Substitutions in a nanobody against a DUF4920 domain

The target was a DUF4920 domain-containing protein from Bacteroidota.

Target sequence: MDAKIKAKIVEVCPNKGCWLKLELENGETAMVKMKDYGFFLPVAAKGKTVVIDGEVKMKTTSVAELKHYAEDAKKSKAEIDAITKPEKEVRVTAKGIIIVE

Starting nanobody, numbered sequentially rather than by an antibody scheme: QVQLQESGGGLVQAGGSLRLSCAASGQTFSLAVMGWFRQAPGKEREFVALIFLSGGTPYYADSVQGRFTISRDNAETTVYLQMNSLKPEDTAVYYCAAVTKSAYILGVPWQYWGQGTQVTVSS

Modelled complex:
């Protein structure tokens, strides 16, 4: 889904062209990569608000996969059994980005 | 290169309205986004509004949402900021700014800035 998204930068990859992490208005985080090029944002851009033009995808990690990861991490049976919902991660492939704050 | 020239600033009573204009000249075909920032005395410059020259929904700072409207003239590269229900807190120098298509793709900060126009809202 193509969208223009206003969000706050919470992490910037220290190597140019890596990624950004955003905090969305609903409190969830998103991982952003530029479609064709790396970002020209310095690490000092952390904390700034941006509008991102891009394709948004949801990645969902199933309950079964989450339980498998918890088993690999040697979680207790009670902790594993408490996993009842898949996790969603917002992934954005950015076509452009504007710093607004 | 691109030059930006603001106009329309002035003194206005609280509750009043004012319309700012920003005329872009030069290689304006290279622009992707235009917008407005403002700086009040003793404060950092803050974002007000932006518009995509390709179309789509403008974006506004929360403090001006519902009171300010950014628009543009398709025949010329001129952007307007209609400011309604003005408050003393809106007193600032208002700057027009622009980002090229290449800067937008790469995430480079705003490249072109006007000289600013003063808006003063008296109580």
């Amino acid at each position: 889904m193509d969208a223009k998204i206003k969000a706050k930068i919470v992490e910037v990859c220290p190597n140019k062209g890596c990624w950004l992490k955003l905090e969305l208005e609903n409190g969830e985080t998103a991982m952003v990569k530029m479609k064709d090029y790396g970002f020209f944002l310095p690490v000092a851009a952390k904390g700034k608000t941006v509008v991102i033009d891009g394709e948004v995808k949801m990645k969902t990690t199933s309950v079964a996969e989450l339980k498998h990861y918890a088993e690999d991490a040697k979680k207790s049976k009670a902790e594993i059994d408490a996993i009842t919902k898949p996790e969603k991660e917002v992934r954005v492939t950015a076509k452009g980005i504007i710093i607004v704050e | 290169q691109v030059q930006l020239q603001e106009s329309g600033g002035g003194l206005v009573q609280a509750g009043g309205s004012l319309r700012l204009s920003c005329a872009a000249s030069g290689q304006t075909f290279s622009l992707a986004v235009m917008g407005w920032f403002r700086q009040a005395p003793g404060k950092e410059r803050e974002f007000v509004a932006l518009i995509f020259l390709s179309g789509g929904t403008p974006y506004y700072a929360d403090s001006v949402q519902g009171r300010f409207t950014i628009s543009r003239d398709n025949a010329e590269t001129t952007v307007y900021l209609q400011m309604n229900s003005l408050k003393p807190e809106d007193t600032a120098v208002y700057y027009c700014a622009a980002v090229t298509k290449s800067a937008y793709i790469l995430g480079v900060p705003w490249q072109y800035w006007g000289q600013g126009t003063q808006v003063t809202v008296s109580s």

All structures and effects on binding described here came from computational prediction, and none were measured.

The first step was L106→G in the binder's CDR3. The leucine had packed against target Y37 and shared a backbone hydrogen bond with target F40. Predicted binding was reduced, so the starting design remained the baseline, the best design so far. The variant could not be placed reliably on the target. Glycine has no side chain to pack and makes the backbone more flexible, which may have loosened the hold on this target loop.

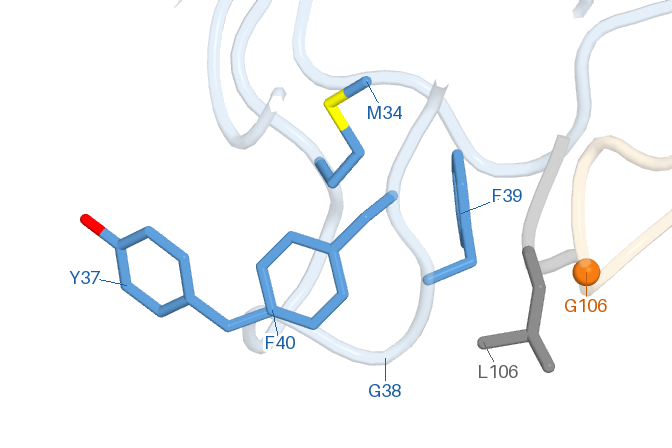
L106→G near target Y37, F39 and F40, with the old side chain in gray, the new residue in orange and target residues in blue. Dashes in these pictures mark polar contacts in a single prediction; some don't hold up in repeat predictions, and the text doesn't count them.

The second step was F52→Y + G55→D + Y59→F, all in CDR2. F52 had rested against target K4, and G55 had made no steady contact. Y59 had packed on target K4, K6 and V51 and hydrogen-bonded to the K4 backbone. Predicted binding improved, and all three substitutions entered the baseline. Y52 now reached target V51 as well as K4, D55 formed a salt bridge with K4, and F59 gave up the hydrogen bond but added packing on target I5. Elsewhere, binder L50 met target V51, T57 met K4 and D62 paired with K6, while binder V108 lost its packing on target F40. Lysine has a greasy stem and a charged tip, so surrounding it with rings and an acid plausibly helped, although the three contributions could not be separated here.

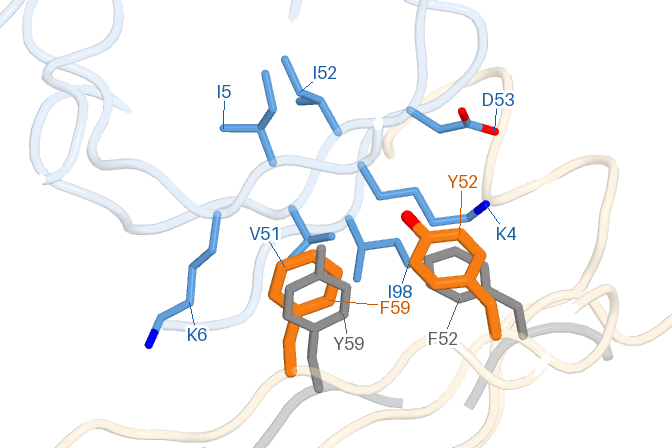
Y59→F and F52→Y beside target K4, I5, K6 and V51.

The third step was Y52→S + F59→V + I105→W. The two rings had covered the target's K4 and V51 patch, while I105 in CDR3 had only grazed target M34, K95 and G96. Predicted binding fell sharply, and no dependable complex emerged. Shrinking both rings probably removed much of the packing, though the bulky tryptophan could also have interfered.

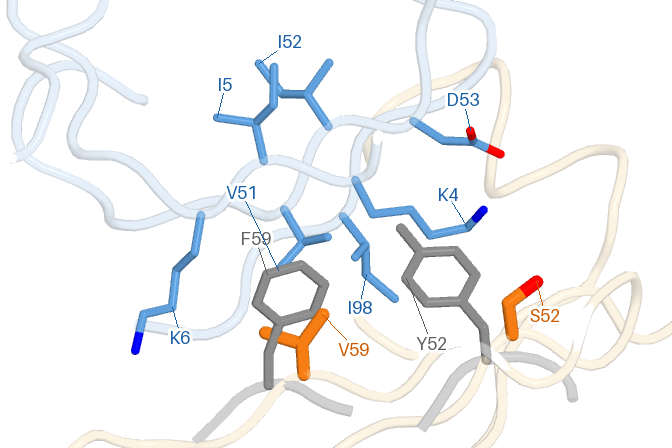
F59→V and Y52→S beside target K4, K6 and V51.

The fourth step applied L106→G to the newer baseline, in which L106 had no steady target contact. Predicted binding was essentially unchanged, and the leucine stayed. G106 brushed target F39, and binder Y104 lost its packing on target I97. The contrast with the first step suggested that the leucine mattered only while it was engaged with the target. A substitution's effect can depend on the rest of the design.

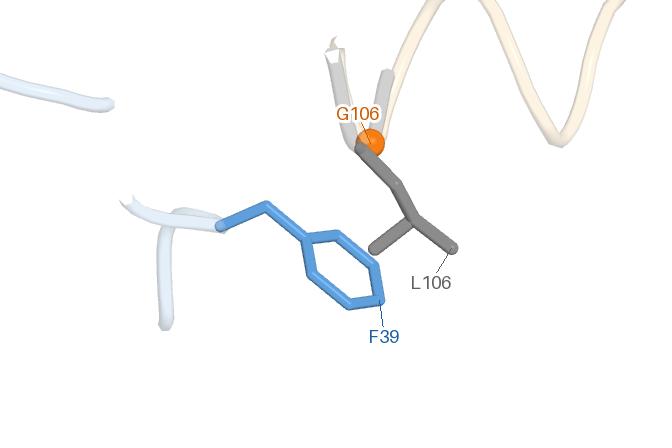
L106→G near target F39.

The fifth step was L50→A + D55→E + V99→F + Y104→H. L50 had packed on target V51, D55 had paired with target K4, and V99 had lightly touched target I98. Y104 in CDR3 had hydrogen-bonded to target D53, packed on D53, G96, I97 and I98, and made a backbone hydrogen bond with I97. The combination greatly reduced predicted binding and left the pose uncertain. Alanine and histidine offer less nonpolar surface than the residues they replaced, and phenylalanine may have crowded the target, but no single cause could be identified.

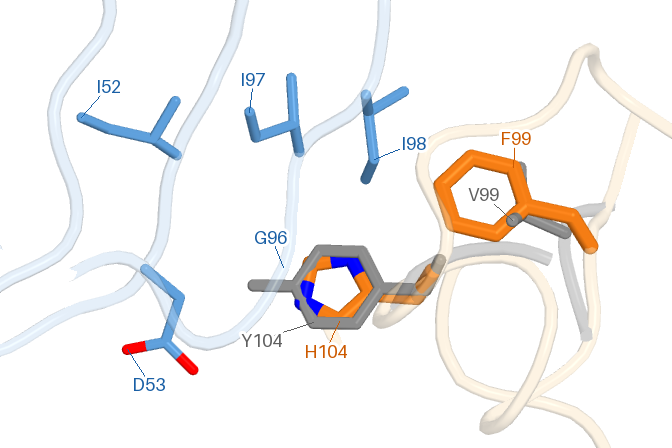
Y104→H and V99→F, overlaid on the earlier design's pose, near target D53, G96, I97 and I98.

The sixth step was V33→Q + Y52→E + T57→E + G107→M. V33 in CDR1 had packed on target I98, Y52 on target K4 and V51, and T57 on K4. G107 had been in faint contact with target L41 and I97. Predicted binding dropped steeply, with no trustworthy placement of the binder. Glutamates near a lysine might seem attractive, but any charge attraction was apparently not enough to offset the lost ring, a polar group beside target I98, or new bulk at the glycine position.

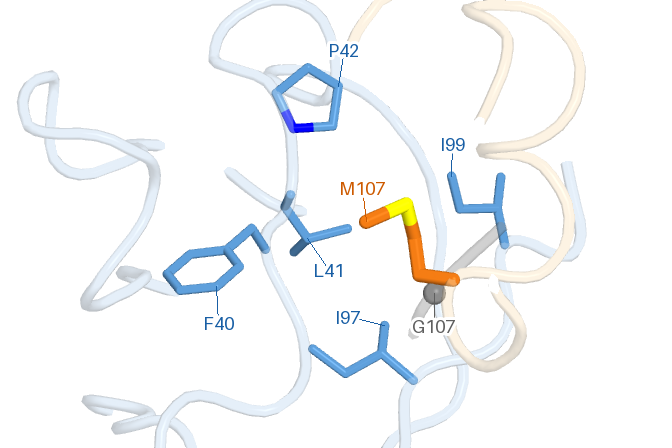
G107→M near target F40, L41 and I97.

The seventh step was L50→R + Y52→L + F59→I + Y104→R. The first three residues had all packed on target V51, with Y52 and F59 also covering K4, and Y104 had lain between target D53 and I98. Predicted binding was much reduced, and the binding mode was unresolved. Arginine could in principle pair with target D53, but this variant lost three aromatic rings and placed a positive charge near a valine and lysines. Any of these changes could have been responsible.

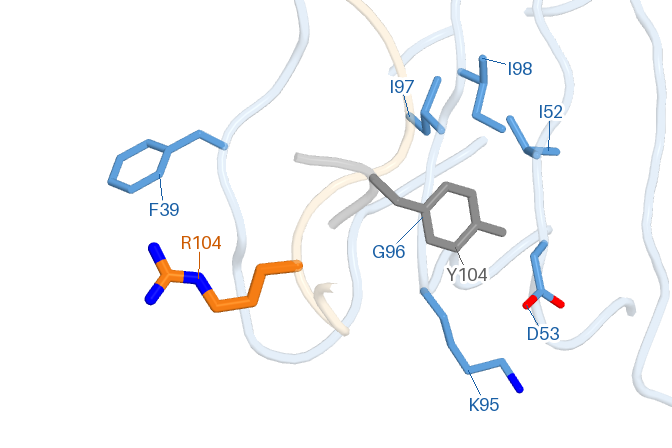
Y104→R, overlaid on the earlier design's pose, near target D53, K95, I97 and I98.

The eighth step was L50→F + Y52→S + F59→Y + Y104→E. It changed the same binder positions, three around target V51 and one against target D53 and G96 to I98. A large reduction in predicted binding followed, again without a credible pose. Glutamate would probably be repelled by target D53, and serine could not cover what Y52 had covered. Every replacement of Y104 came with other substitutions, so its importance was an inference from its contacts rather than an isolated result.

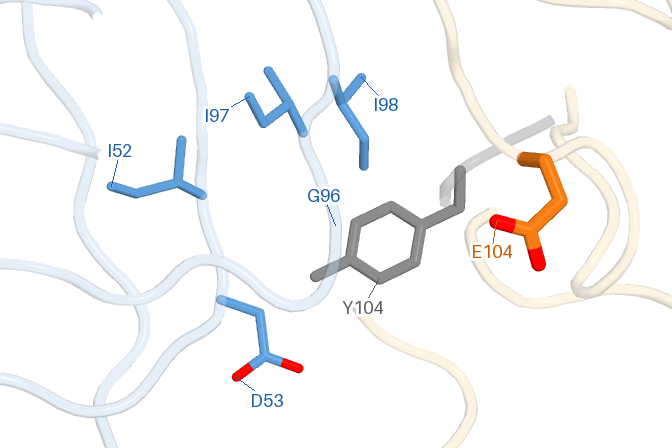
Y104→E, overlaid on the earlier design's pose, near target D53, G96 and I97.

The ninth step was V33→I + Y52→F + P58→A + F59→Y. V33 had packed on target I98, Y52 on target K4 and V51, and F59 on target K4, I5, K6 and V51. P58 had made no steady contact. Predicted binding was reduced, and the baseline stood. I33 and F52 kept their predecessors' contacts, and A58 still had no steady partner. Y59 regained its hydrogen bond to the target K4 backbone but lost the packing on I5. That trade may have been unfavorable, or losing proline may have relaxed CDR2.

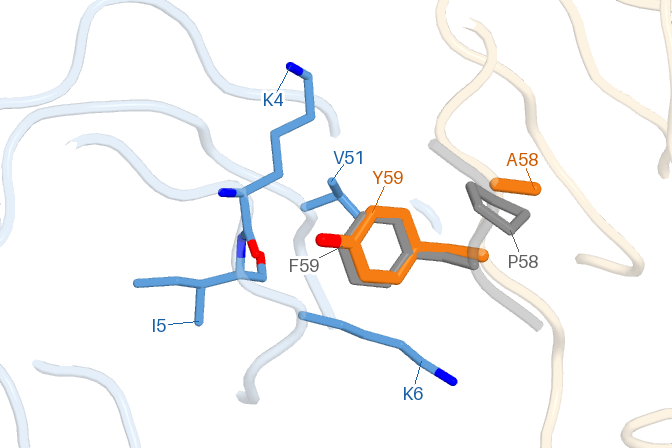
F59→Y and P58→A near target K4, I5, K6 and V51.

The tenth step was P109→G in CDR3, where the proline had no steady contact with the target. Predicted binding improved, and G109 joined the baseline. The glycine made no steady contact either, so the contacts did not explain the gain. Possibly a freer backbone let the loop settle more comfortably.

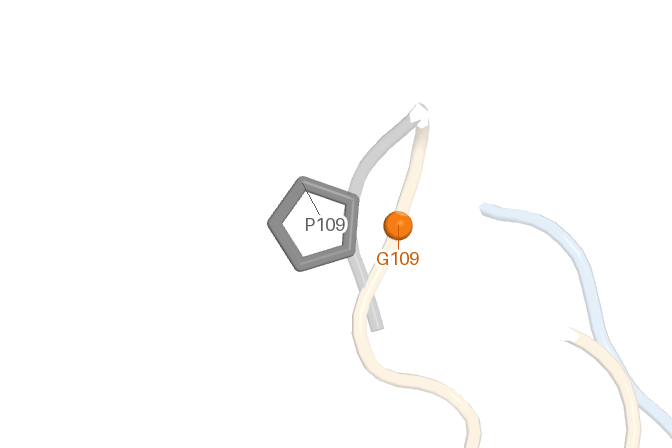
P109→G, with no target residue close enough to be drawn.

The eleventh step was Y52→N, replacing the ring that lay on target K4 and V51. This substitution alone greatly reduced predicted binding. N52 still touched K4 but no longer reached V51. Binder V33 lost its packing on target I98 as V99 gained it, and binder Y104 lost a hydrogen bond to the target D53 backbone. A small polar side chain apparently could not span the patch, and its effects seemed to spread to the other loops.

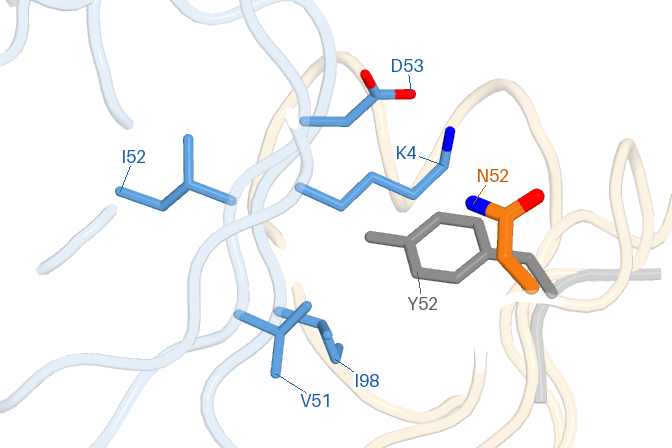
Y52→N near target K4, V51 and D53.

The twelfth step was F29→S + V33→I + I105→R + L106→G. F29 had made no steady contact, and V33 had packed on target I98. I105 had skimmed target G38, F39, K95 and G96, and L106 had skimmed target G38, F39 and F40. Predicted binding was improved, and all four were carried forward. The new residues themselves did little visibly: S29 had no steady contact, I33 only grazed target I98, R105 brushed target M34, K95 and G96, and G106 kept the same light contacts. However, binder V99 gained packing on target I98, and Y104 gained a hydrogen bond to target D53. The benefit may have come from better seating of CDR3, but no one substitution could be credited.

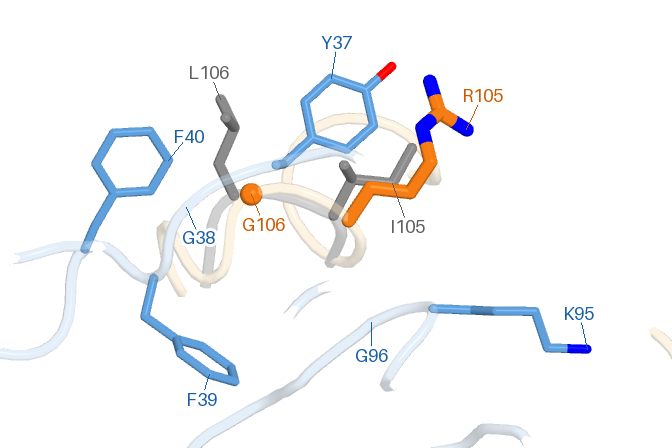
I105→R and L106→G near target G38, F39, F40, K95 and G96.

The thirteenth step was Y52→F + D55→G + R105→I + G106→L, each a return to the starting residue. Y52 had packed on target K4 and V51, D55 had formed the salt bridge with K4, and R105 and G106 had touched the target only lightly. The result was reduced predicted binding. F52 kept both packing partners, and I105 and L106 remained marginal. G55 only grazed target K4, and binder T57 lost its packing there. The weakened hold on this lysine was the likeliest explanation.

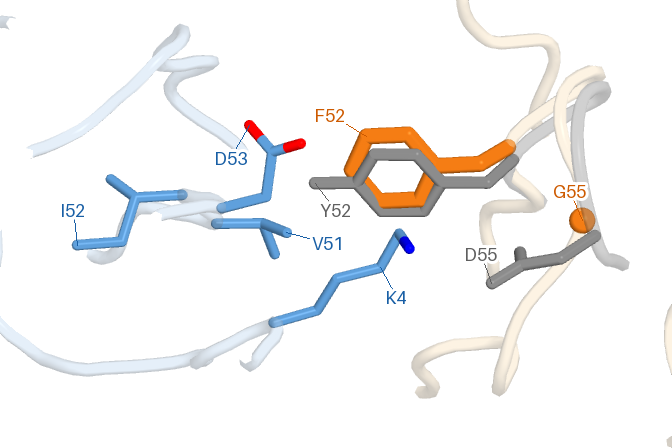
Y52→F and D55→G beside target K4 and V51.

The fourteenth step was Y52→W + D55→W + R105→M. Y52 and D55 had both engaged target K4, with Y52 also on V51, while R105 had brushed target M34, K95 and G96. Predicted binding declined greatly. Both tryptophans packed on K4, W52 still reached V51, and M105 made only light contacts. Yet the salt bridge disappeared, binder L50 came off V51, and binder T57 and F59 came off K4. The larger rings seemed to displace their neighbors.

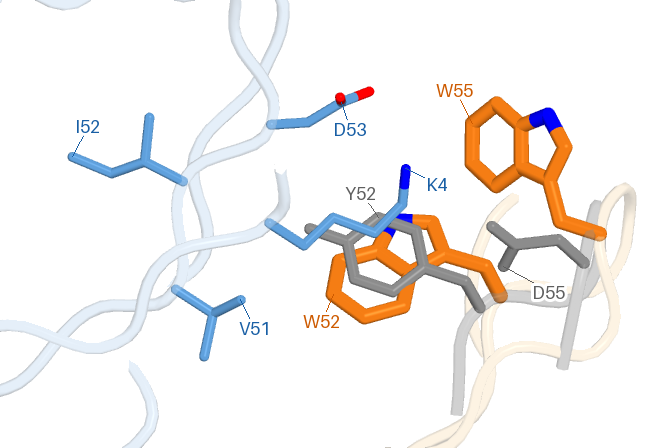
Y52→W and D55→W beside target K4 and V51.

The fifteenth step was D55→G alone, at the aspartate that had paired with target K4. Predicted binding was reduced. As in the thirteenth step, G55 made only glancing contact with K4, and binder T57 lost its packing on that lysine. This isolated the value of D55, probably because its charge both attracted the lysine and held it against neighboring binder residues.

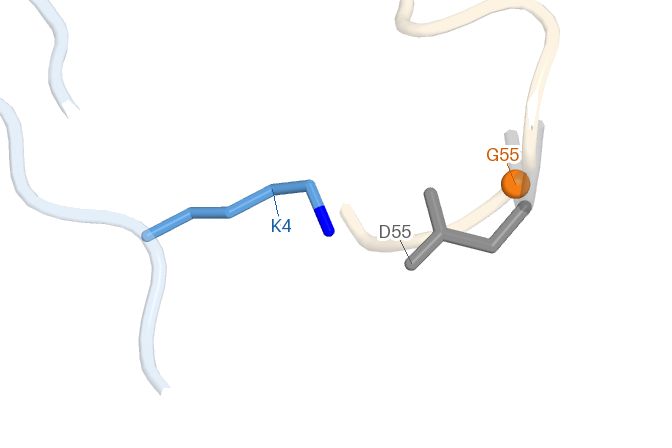
D55→G beside target K4.

The sixteenth step was L50→Y, at the leucine packed against target V51. Predicted binding was greatly reduced, and the variant found no reliable position on the target. Tyrosine is larger and more rigid and carries a polar hydroxyl, so it probably fitted this nonpolar spot poorly. The alanine, arginine and phenylalanine variants were consistent with a need for leucine's size and character, though each had included other substitutions.

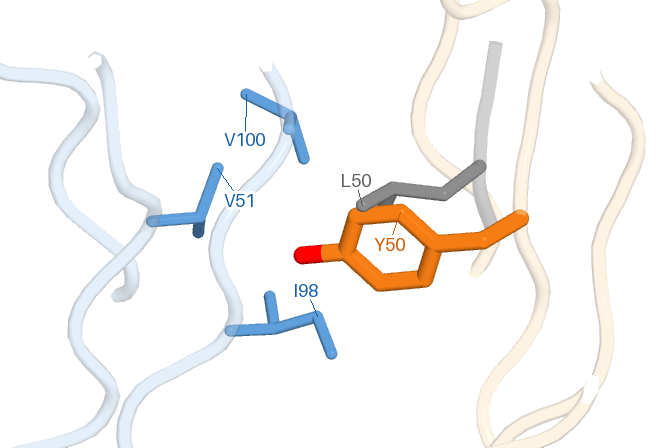
L50→Y near target V51, I98 and V100.

The best design overall was the baseline from the twelfth step, carrying F29→S + V33→I + F52→Y + G55→D + Y59→F + I105→R + L106→G + P109→G. Its predicted binding was greatly improved over the start, and its interface was modelled with confidence.

Final sequence: QVQLQESGGGLVQAGGSLRLSCAASGQTSSLAIMGWFRQAPGKEREFVALIYLSDGTPFYADSVQGRFTISRDNAETTVYLQMNSLKPEDTAVYYCAAVTKSAYRGGVGWQYWGQGTQVTVSS

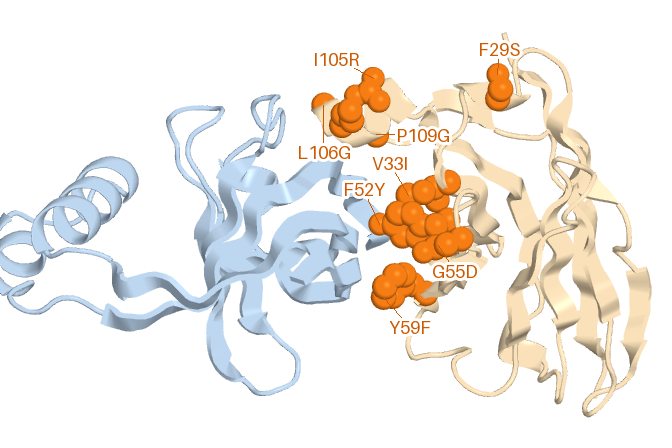
The whole final complex, with the target in pale blue, the binder in pale orange and the side chains that differ from the start as orange spheres.

The predictions favored a binder that engaged two neighboring areas of the target's strands. Around target K4, I5, K6 and V51, they favored leucine at binder position 50 and aromatic rings at 52 and 59, with tyrosine and phenylalanine the best pair tried. Binder T57 added packing on target K4. Acidic D55 and D62 met the charges of target K4 and K6, and the backbone of binder Y60 hydrogen-bonded to K6.

Along target G96 to E101, the predictions favored hydrophobic packing combined with hydrogen bonds. Binder Y104 lay against target G96, I97 and I98 and bonded to D53 and the I97 backbone. Binder V99 and W110 covered target I98, with W110 also bonding to the I99 backbone. Binder F47 packed on target V100 and E101, and V108 on the target's loop residue F40. Glycine was favored at binder position 109, and was tolerated at 106 once the leucine there had lost its firm contacts.

The clearest things to avoid, according to the predictions, were a small polar residue at binder position 52, tyrosine at 50 and removal of the aspartate at 55. On less direct evidence, they also disfavored crowding target K4 with tryptophans, shrinking F59 and replacing Y104 with histidine or a charged residue.